The surface that this antibody Fv covered on LFE_0963, a putative bacterial regulatory protein, centered on a helix bearing both charged and nonpolar side chains, with neighboring strands and loops along its edges. All structures and binding effects described here were predicted by computation, and none was measured.

Target sequence: MSSRTQAFVNIGLGNVVAMGHIISIVGVNSAPVRRMREAAQEKNLLIDASEGRRTRSVIIMDSGHIILSALQPETLGNRMNGREEDSDAGDSE

Starting design: VH: QVQLVQSGAEVKKPGSSVKVSCKASGGSSSNYIISWVRQAPGQGLEYLGWIALRYLFAKYNEKFKGRVTITADKSTSTAYMELSSLRSEDTAVYYCAREGPLVPGADFALAYWGQGTMVTVSS VL: DVVMTQSPLSLPVTLGQPASISCRSSQSLVDSDGDSYLYWFQQRPGQSPRRLIYKASNRDSGVPDRFSGSGSGTDFTLKISRVEAEDVGVYYCMQGYQTILTFGQGTKLEIK

The predicted pose of the binder on its target:
């Protein structure tokens, strides 16, 4: 595992997450993801950072929290890799 | 590299209970869902339910609700399936199966299987 | 519950010939991403099941390319282009659309 500077990624709507604690970012629709979301919700470990917008990403944290974002997984990946500027507005188009 | 090792065969009387264990090992340390599936002799596969080990949260096939209990010990990465009020038709091989870590583009539904545990219910 | 129906239930095949197994679900397995949550498993005599195909058409690593899956929605097919002796066993389809999974009845493939 490579060493990283602790850094945050904007996951939309003014919310940030520490990149060093992200296990994976996945889409919303597979049965395994739905099961994990259900389990996290029942344990009060589900954080909805999509704030009523359509959820497009499920962010799995090493703490056991699952964070819902309205940003697409590709957008979050690009921000984490430095290929896209962070924006609270997300995609304008 | 991922291995699911189950407890040994059991012979039980009607009306009793059986508890089968499934220890997950190998691969990277990550959170799992363990599913339980059974197969009566000469018959097809029947899904019992699942547990998310990270959360100790279980969900069951309604057919078995009230008789099946799925639990886990996170410290040993071991899941357990207990079936109560056994009948002769519960004679089956009981399998555990793993849904692995969630990564982009992958689909893990029942990708890894244990060796099976024969449970025989007879008078 | 989603009911999965396979046909045929018994499939005798001559070595080297193709085989085809059908699976029908009682409701659509397609979600909003366009994927069909349909899976195929092989169970050889005396062994645990092994997954062959995920999401209708994606072959698992280590599965020979003579196996292919197709279909969408409610109707799915597993094809074996040239049956080999090691292909003997029972084949199951399974839906992964709901959080409680269900299997088809199984298709027993035999060499005649």
């Amino acid at each position: 595992m490579s060493s990283r500077t602790q850094a945050f990624v904007n996951i939309g709507l003014g919310n940030v997450v520490a990149m060093g604690h992200i296990i994976s970012i996945v889409g919303v629709n597979s049965a395994p993801v739905r099961r994990m979301r259900e389990a996290a919700q029942e344990k009060n470990l589900l954080i909805d950072a999509s704030e009523g917008r359509r959820t497009r990403s499920v962010i799995i944290m090493d703490s056991g929290h699952i964070i819902l974002s309205a940003l697409q997984p590709e957008t979050l990946g690009n921000r984490m890799n430095g290929r896209e500027e962070d924006s609270d507005a997300g995609d304008s188009e | 590299q991922v291995q699911l090792v189950q407890s040994g065969a059991e012979v039980k009387k009607p009306g009793s209970s059986v508890k089968v264990s499934c220890k997950a090992s190998g691969g990277s340390s990550s959170n799992y869902i363990i599913s339980w599936v059974r197969q009566a002799p000469g018959q097809g596969l029947e899904y019992l339910g699942w547990i998310a080990l990270r959360y100790l949260f279980a969900k069951y096939n309604e057919k078995f609700k009230g008789r099946v209990t799925i639990t886990a010990d996170k410290s040993t990465s071991t899941a357990y399936m207990e079936l109560s009020s056994l009948r002769s038709e519960d004679t089956a091989v009981y399998y555990c199966a793993r849904e692995g870590p969630l990564v982009p583009g992958a689909d893990f539904a029942l990708a890894y299987w244990g060796q099976g545990t024969m449970v025989t219910v007879s008078s | 519950d989603v009911v999965m129906t396979q046909s045929p239930l018994s499939l005798p095949v001559t070595l080297g010939q193709p085989a085809s197994i059908s699976c029908r679900s009682s409701q659509s397995l397609v979600d909003s991403d366009g994927d069909s949550y349909l899976y195929w498993f092989q169970q050889r005599p005396g062994q645990s099941p092994r997954r062959l195909i995920y999401k209708a058409s994606n072959r698992d690593s280590g599965v020979p390319d003579r196996f292919s899956g197709s279909g969408s929605g409610t109707d799915f097919t597993l094809k074996i282009s040239r049956v080999e002796a090691e292909d003997v066993g029972v084949y199951y389809c399974m839906q992964g659309y709901q959080t409680i999974l269900t299997f088809g009845q199984g298709t027993k493939l035999e060499i005649k």

Binder residues are marked HC for the heavy chain or LC for the light chain, and unmarked residues belong to the target. Numbering runs sequentially along each chain and follows no antibody scheme. The starting design served as the first lead.

Trial 1 tested HC Y55K, and the predicted verdict was weaker binding. In CDR-H2, the tyrosine had rested against M36, A39, A40 and K43 of the helix and against nearby L45 and G64, also hydrogen bonding to the G64 backbone. The lysine variant could not be placed reliably, so its contacts were unknown. A flexible, charged chain was presumably a poor substitute for a ring on this largely nonpolar patch.

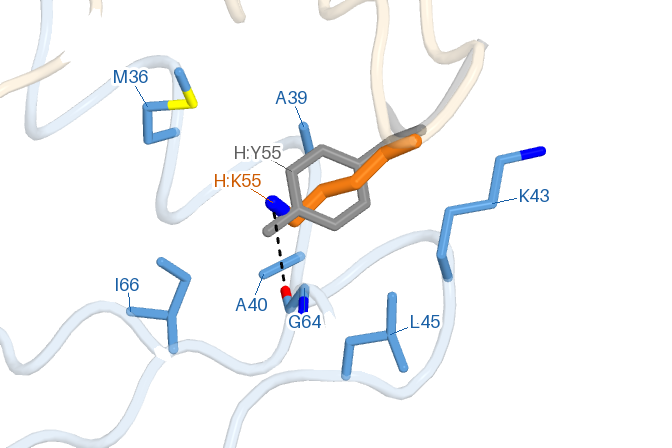
HC Y55K is shown near M36, A39, L45 and G64, with the old side chain gray, the new one orange and target residues blue. Throughout, dashed lines are the polar contacts of just the one model drawn; a bond that most other predictions lack is treated as absent in the text.

When HC F108N/LC Y37S was made in trial 2, predicted binding rose sharply. HC F108 had no stable target contact, and the asparagine only grazed P32. LC Y37 had leaned on S30, whereas the serine just reached R34. Elsewhere, hydrogen bonds formed from HC S35 to R35 and from LC D33 to N29, and HC W50 met A39. HC L102 left V33, and LC Y97 and LC T99 lost backbone hydrogen bonds to the helix. Removing two bulky rings may have let the loops settle differently, but neither replacement could be credited alone. The double variant became the current lead.

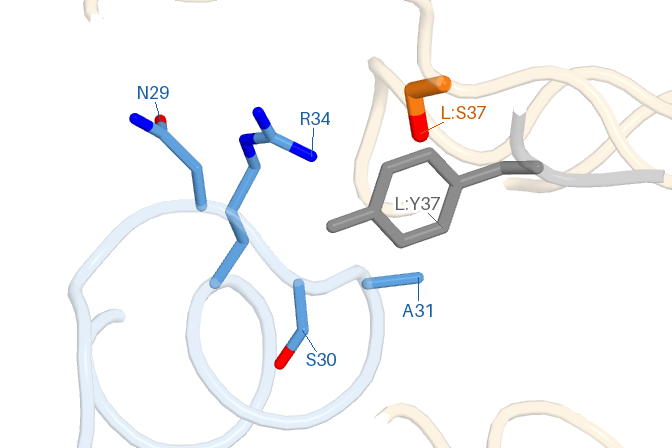
LC Y37S is shown with N29, S30, A31 and R34.

The HC Y55A variant of trial 3 was predicted to bind far worse than the current lead. Alanine retained only faint contact with A39, K43 and L45 and lost the hydrogen bond to G64. Other losses included the bond from HC R54 to the M61 backbone and the contact of HC L102 with I60. A methyl group was apparently too small to fill the space left by the ring.

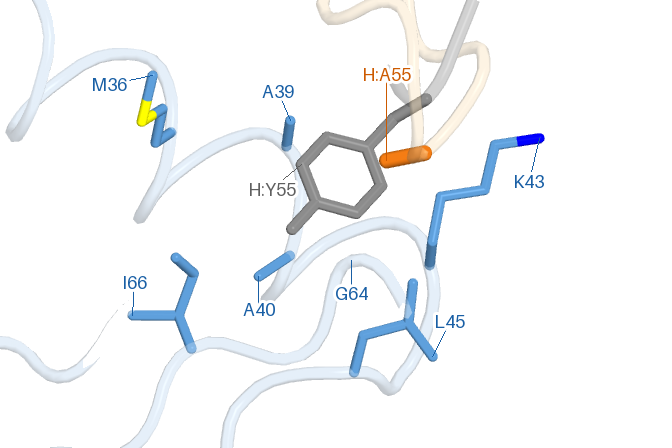
HC Y55A is shown with M36, A39, K43, L45 and G64.

For HC E99W in trial 4, the computed verdict was much weaker binding. This CDR-H3 glutamate had touched P32, and tryptophan spread across A31, P32 and R35. Although some contacts appeared elsewhere, R35 lost its hydrogen bonds to HC S35 and HC Y47, and HC W50 left A39. The large ring probably crowded the arginine while removing a favorable negative charge nearby.

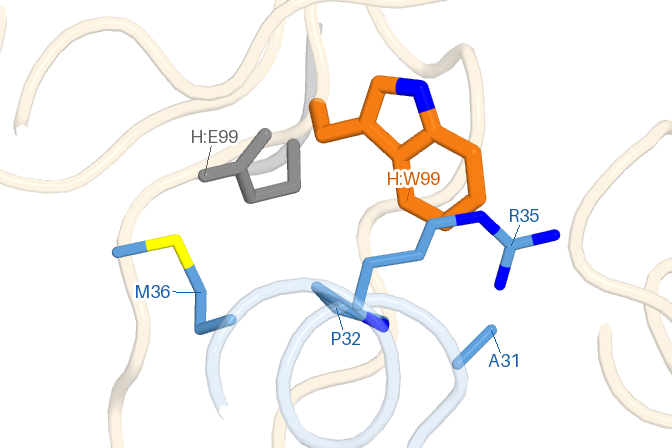
HC E99W is shown with A31, P32, R35 and M36.

With HC W50Q/Y55L in trial 5, predicted binding fell steeply. The tryptophan had lain against R35 and A39, and the tyrosine had covered its patch between the helix and G64. No dependable bound arrangement emerged for the variant. Losing two broad aromatic surfaces was a plausible cause, although their contributions could not be separated.

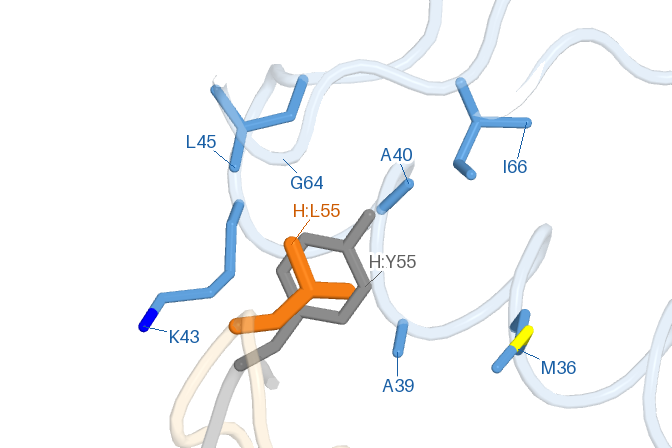
HC Y55L is shown with M36, A39, A40, L45 and G64.

The HC W50D/R54Q variant of trial 6 was expected to bind worse. Aspartate stayed against R35 and formed a salt bridge with it, but did not reach A39 as tryptophan had. Glutamine gave up the arginine's hydrogen bond to the M61 backbone and merely brushed G64. HC F57 and HC K59 gained contacts, while HC S35 and HC Y47 released R35 and HC Y55 left M36. The new charge pair seemingly could not repay the combined losses.

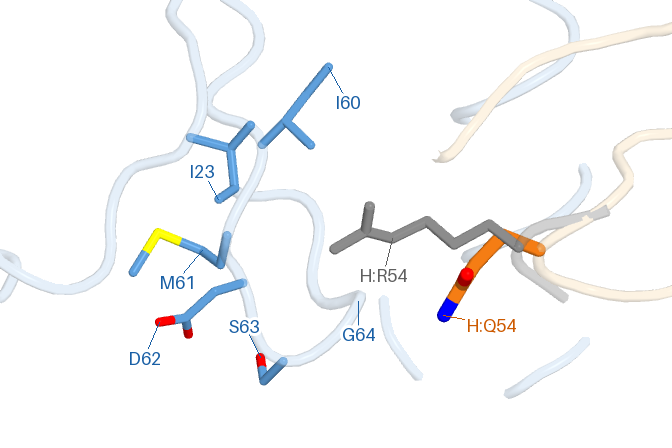
HC R54Q is shown with I60, M61, D62 and G64.

Trial 7 introduced HC F57R, and the modelled verdict was weaker binding. Phenylalanine had rested on A39 and E42. Arginine kept the A39 contact and made a salt bridge with E42, while HC K59 also paired with E42 and lost its close fit against E38. Exposed salt bridges compete with water, which may explain why they did not make up for the ring.

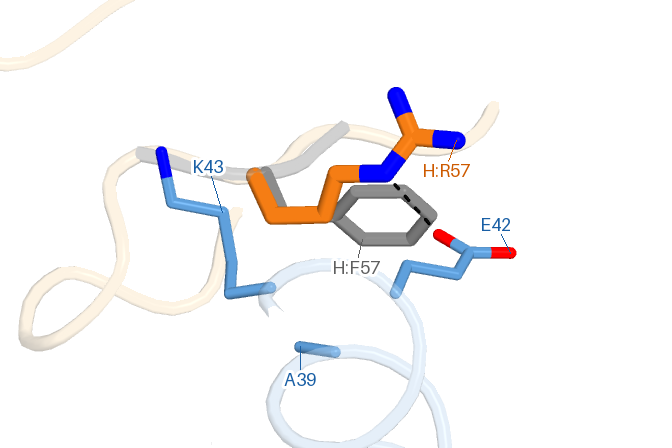
HC F57R is shown with A39, E42 and K43.

When HC Y55F was made in trial 8, predicted binding went down. Phenylalanine preserved the contacts with M36, A39, A40, K43 and L45 and added I66, but lost G64 and its backbone hydrogen bond. Because the two side chains differ only by a hydroxyl, this comparison suggested that the hydrogen bond mattered. The larger penalty for alanine, against the same lead, implied that the ring contributed too.

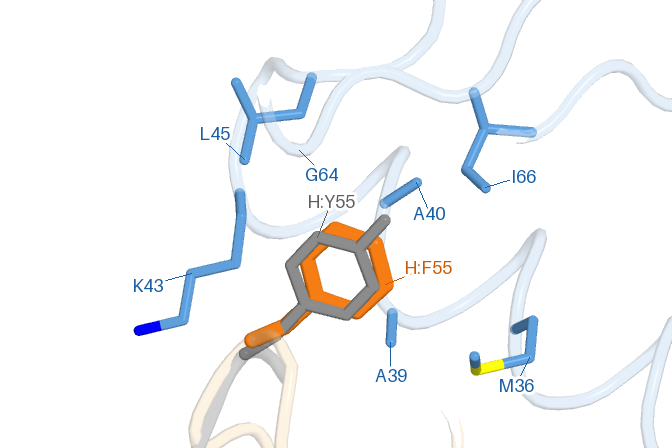
HC Y55F is shown with M36, A39, L45, G64 and I66.

The HC G100D variant of trial 9 was predicted to bind better. Neither glycine nor aspartate made a lasting target contact, so direct interactions did not explain the gain. The adjacent HC P101 came against P32 and V33, and HC R54 reached M36, while HC L102 left P32 and both HC S35 and HC Y47 lost their bonds to R35. Replacing a flexible glycine may have favored a useful shape of CDR-H3. This variant became the current lead.

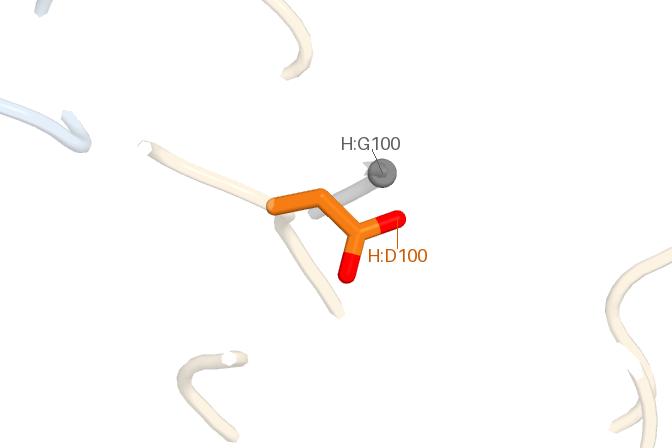
HC G100D is shown with no target residue close enough to be drawn.

For LC Y97L in trial 10, the predicted verdict was essentially unchanged binding. In the current lead, this CDR-L3 position once more hydrogen bonded to R34 through its backbone, and leucine did the same. A main-chain interaction can survive a change of side chain, which probably explained the tolerance. Tyrosine was retained.

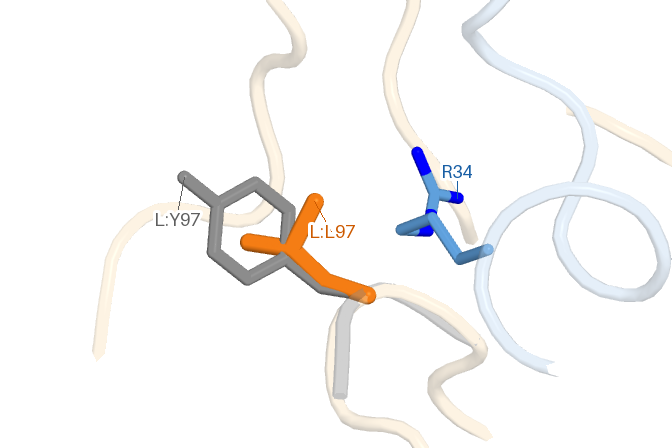
LC Y97L is shown with R34.

With HC K59N/LC T99I in trial 11, computed binding dropped greatly. The lysine had formed a salt bridge with E38, and the threonine had hydrogen bonded to the same glutamate while lying against R34 and R35. The variant had no trustworthy placement on the target. Asparagine lacks the charge and isoleucine the hydroxyl, so E38 may have lost partners in both chains, though neither replacement was tested alone.

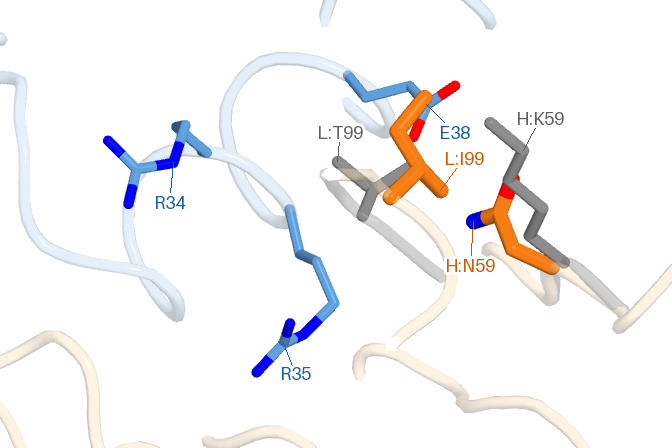
HC K59N/LC T99I is shown with R34, R35 and E38, with the variant laid onto the earlier design's pose.

The LC D33W variant of trial 12 was modelled as binding worse. This CDR-L1 aspartate had hydrogen bonded to N29 and formed a salt bridge with the target's R54. Tryptophan lay against N29 and R56 but made neither polar interaction. This edge of the site appeared to suit a small acidic group better than a large ring.

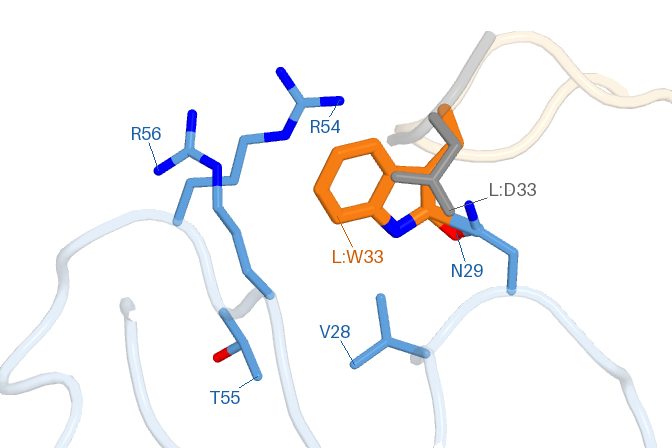
LC D33W is shown with target residues N29, R54 and R56.

Trial 13 tested HC N108L, and the computed verdict was roughly steady binding. Leucine, like asparagine, only skimmed P32, and HC I33 gained a contact with that proline. With so little direct involvement, the position seemed indifferent to polarity among side chains of this size. Asparagine stayed in the current lead.

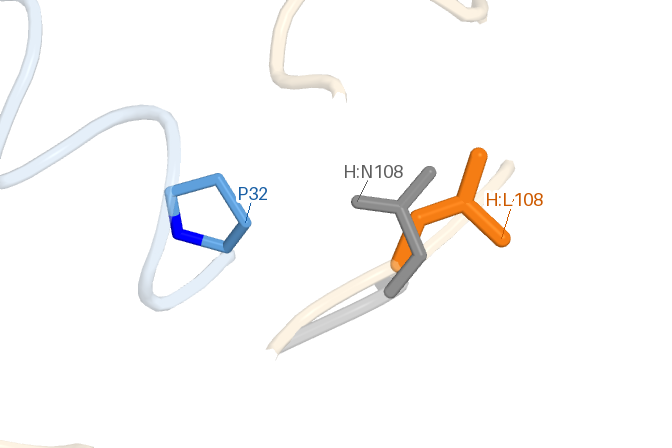
HC N108L is shown with P32.

When LC L101A was made in trial 14, predicted binding went up. Leucine had pressed against R35, whereas alanine scarcely reached it. R35 regained hydrogen bonds to HC Y47 and the backbone of LC T99, although HC R54 left M36 and HC Y55 left both M36 and K43. The smaller side chain may have given R35 room to meet its polar partners. The replacement was carried into the current lead.

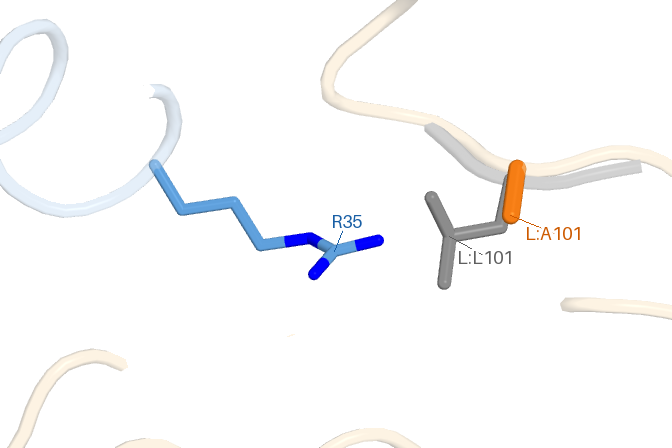
LC L101A is shown with R35.

The HC A109D variant of trial 15 was predicted to bind worse. Aspartate kept alanine's contact with P32 and added a salt bridge to R35. Contacts with M36 returned, but HC F57 left K43, HC D107 left S30, and LC D33 no longer nestled against N29. Since HC E99 already paired with R35 in the current lead, a second acid may have added too little to offset the cost of shedding its water.

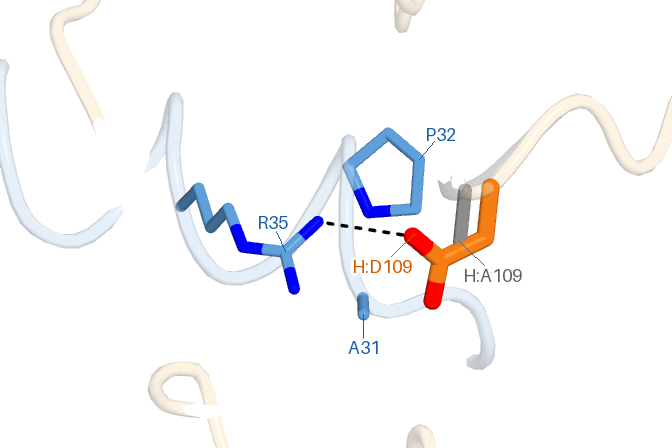
HC A109D is shown with A31, P32 and R35.

The best design overall came from trial 14. It carried HC G100D/F108N and LC Y37S/L101A, had a confidently modelled interface, and was predicted to bind far better than the starting design.

Final design: VH: QVQLVQSGAEVKKPGSSVKVSCKASGGSSSNYIISWVRQAPGQGLEYLGWIALRYLFAKYNEKFKGRVTITADKSTSTAYMELSSLRSEDTAVYYCAREDPLVPGADNALAYWGQGTMVTVSS VL: DVVMTQSPLSLPVTLGQPASISCRSSQSLVDSDGDSSLYWFQQRPGQSPRRLIYKASNRDSGVPDRFSGSGSGTDFTLKISRVEAEDVGVYYCMQGYQTIATFGQGTKLEIK

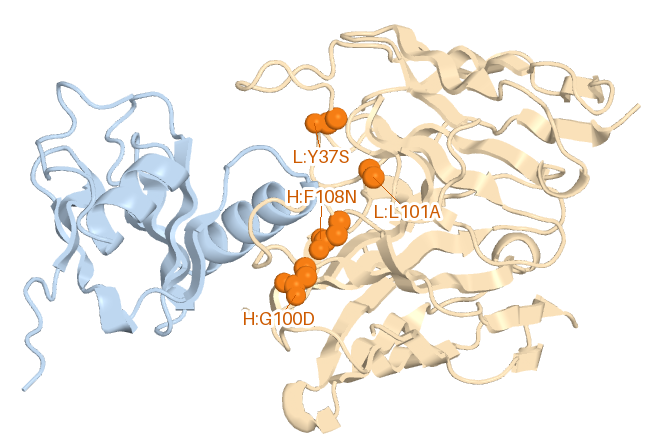
The whole final complex is shown with the target pale blue, the binder pale orange and side chains that differ from the start as orange spheres.

Taken together, the predictions favored aromatic side chains from CDR-H2 along the target helix. The clearest case was HC Y55, with its ring against A39, A40 and L45 and its hydroxyl bonded to the G64 backbone. HC F57 was preferred over arginine, and HC W50 covered R35 and A39, although it was only ever replaced as part of a pair. Around these rings, the favored design supplied specific polar partners: HC E99 and HC Y47 for R35, HC K59 and LC T99 for E38, HC R54 for the M61 backbone, and LC D33 for N29 and the target's R54.

The predictions also favored a small residue at LC 101, aspartate over glycine at HC 100, and the joint removal of rings at HC 108 and LC 37. Leucine was tolerated at LC 97 and HC 108. They argued against crowding R35, stripping E38 or N29 of polar partners, and adding salt bridges at the expense of an existing close fit.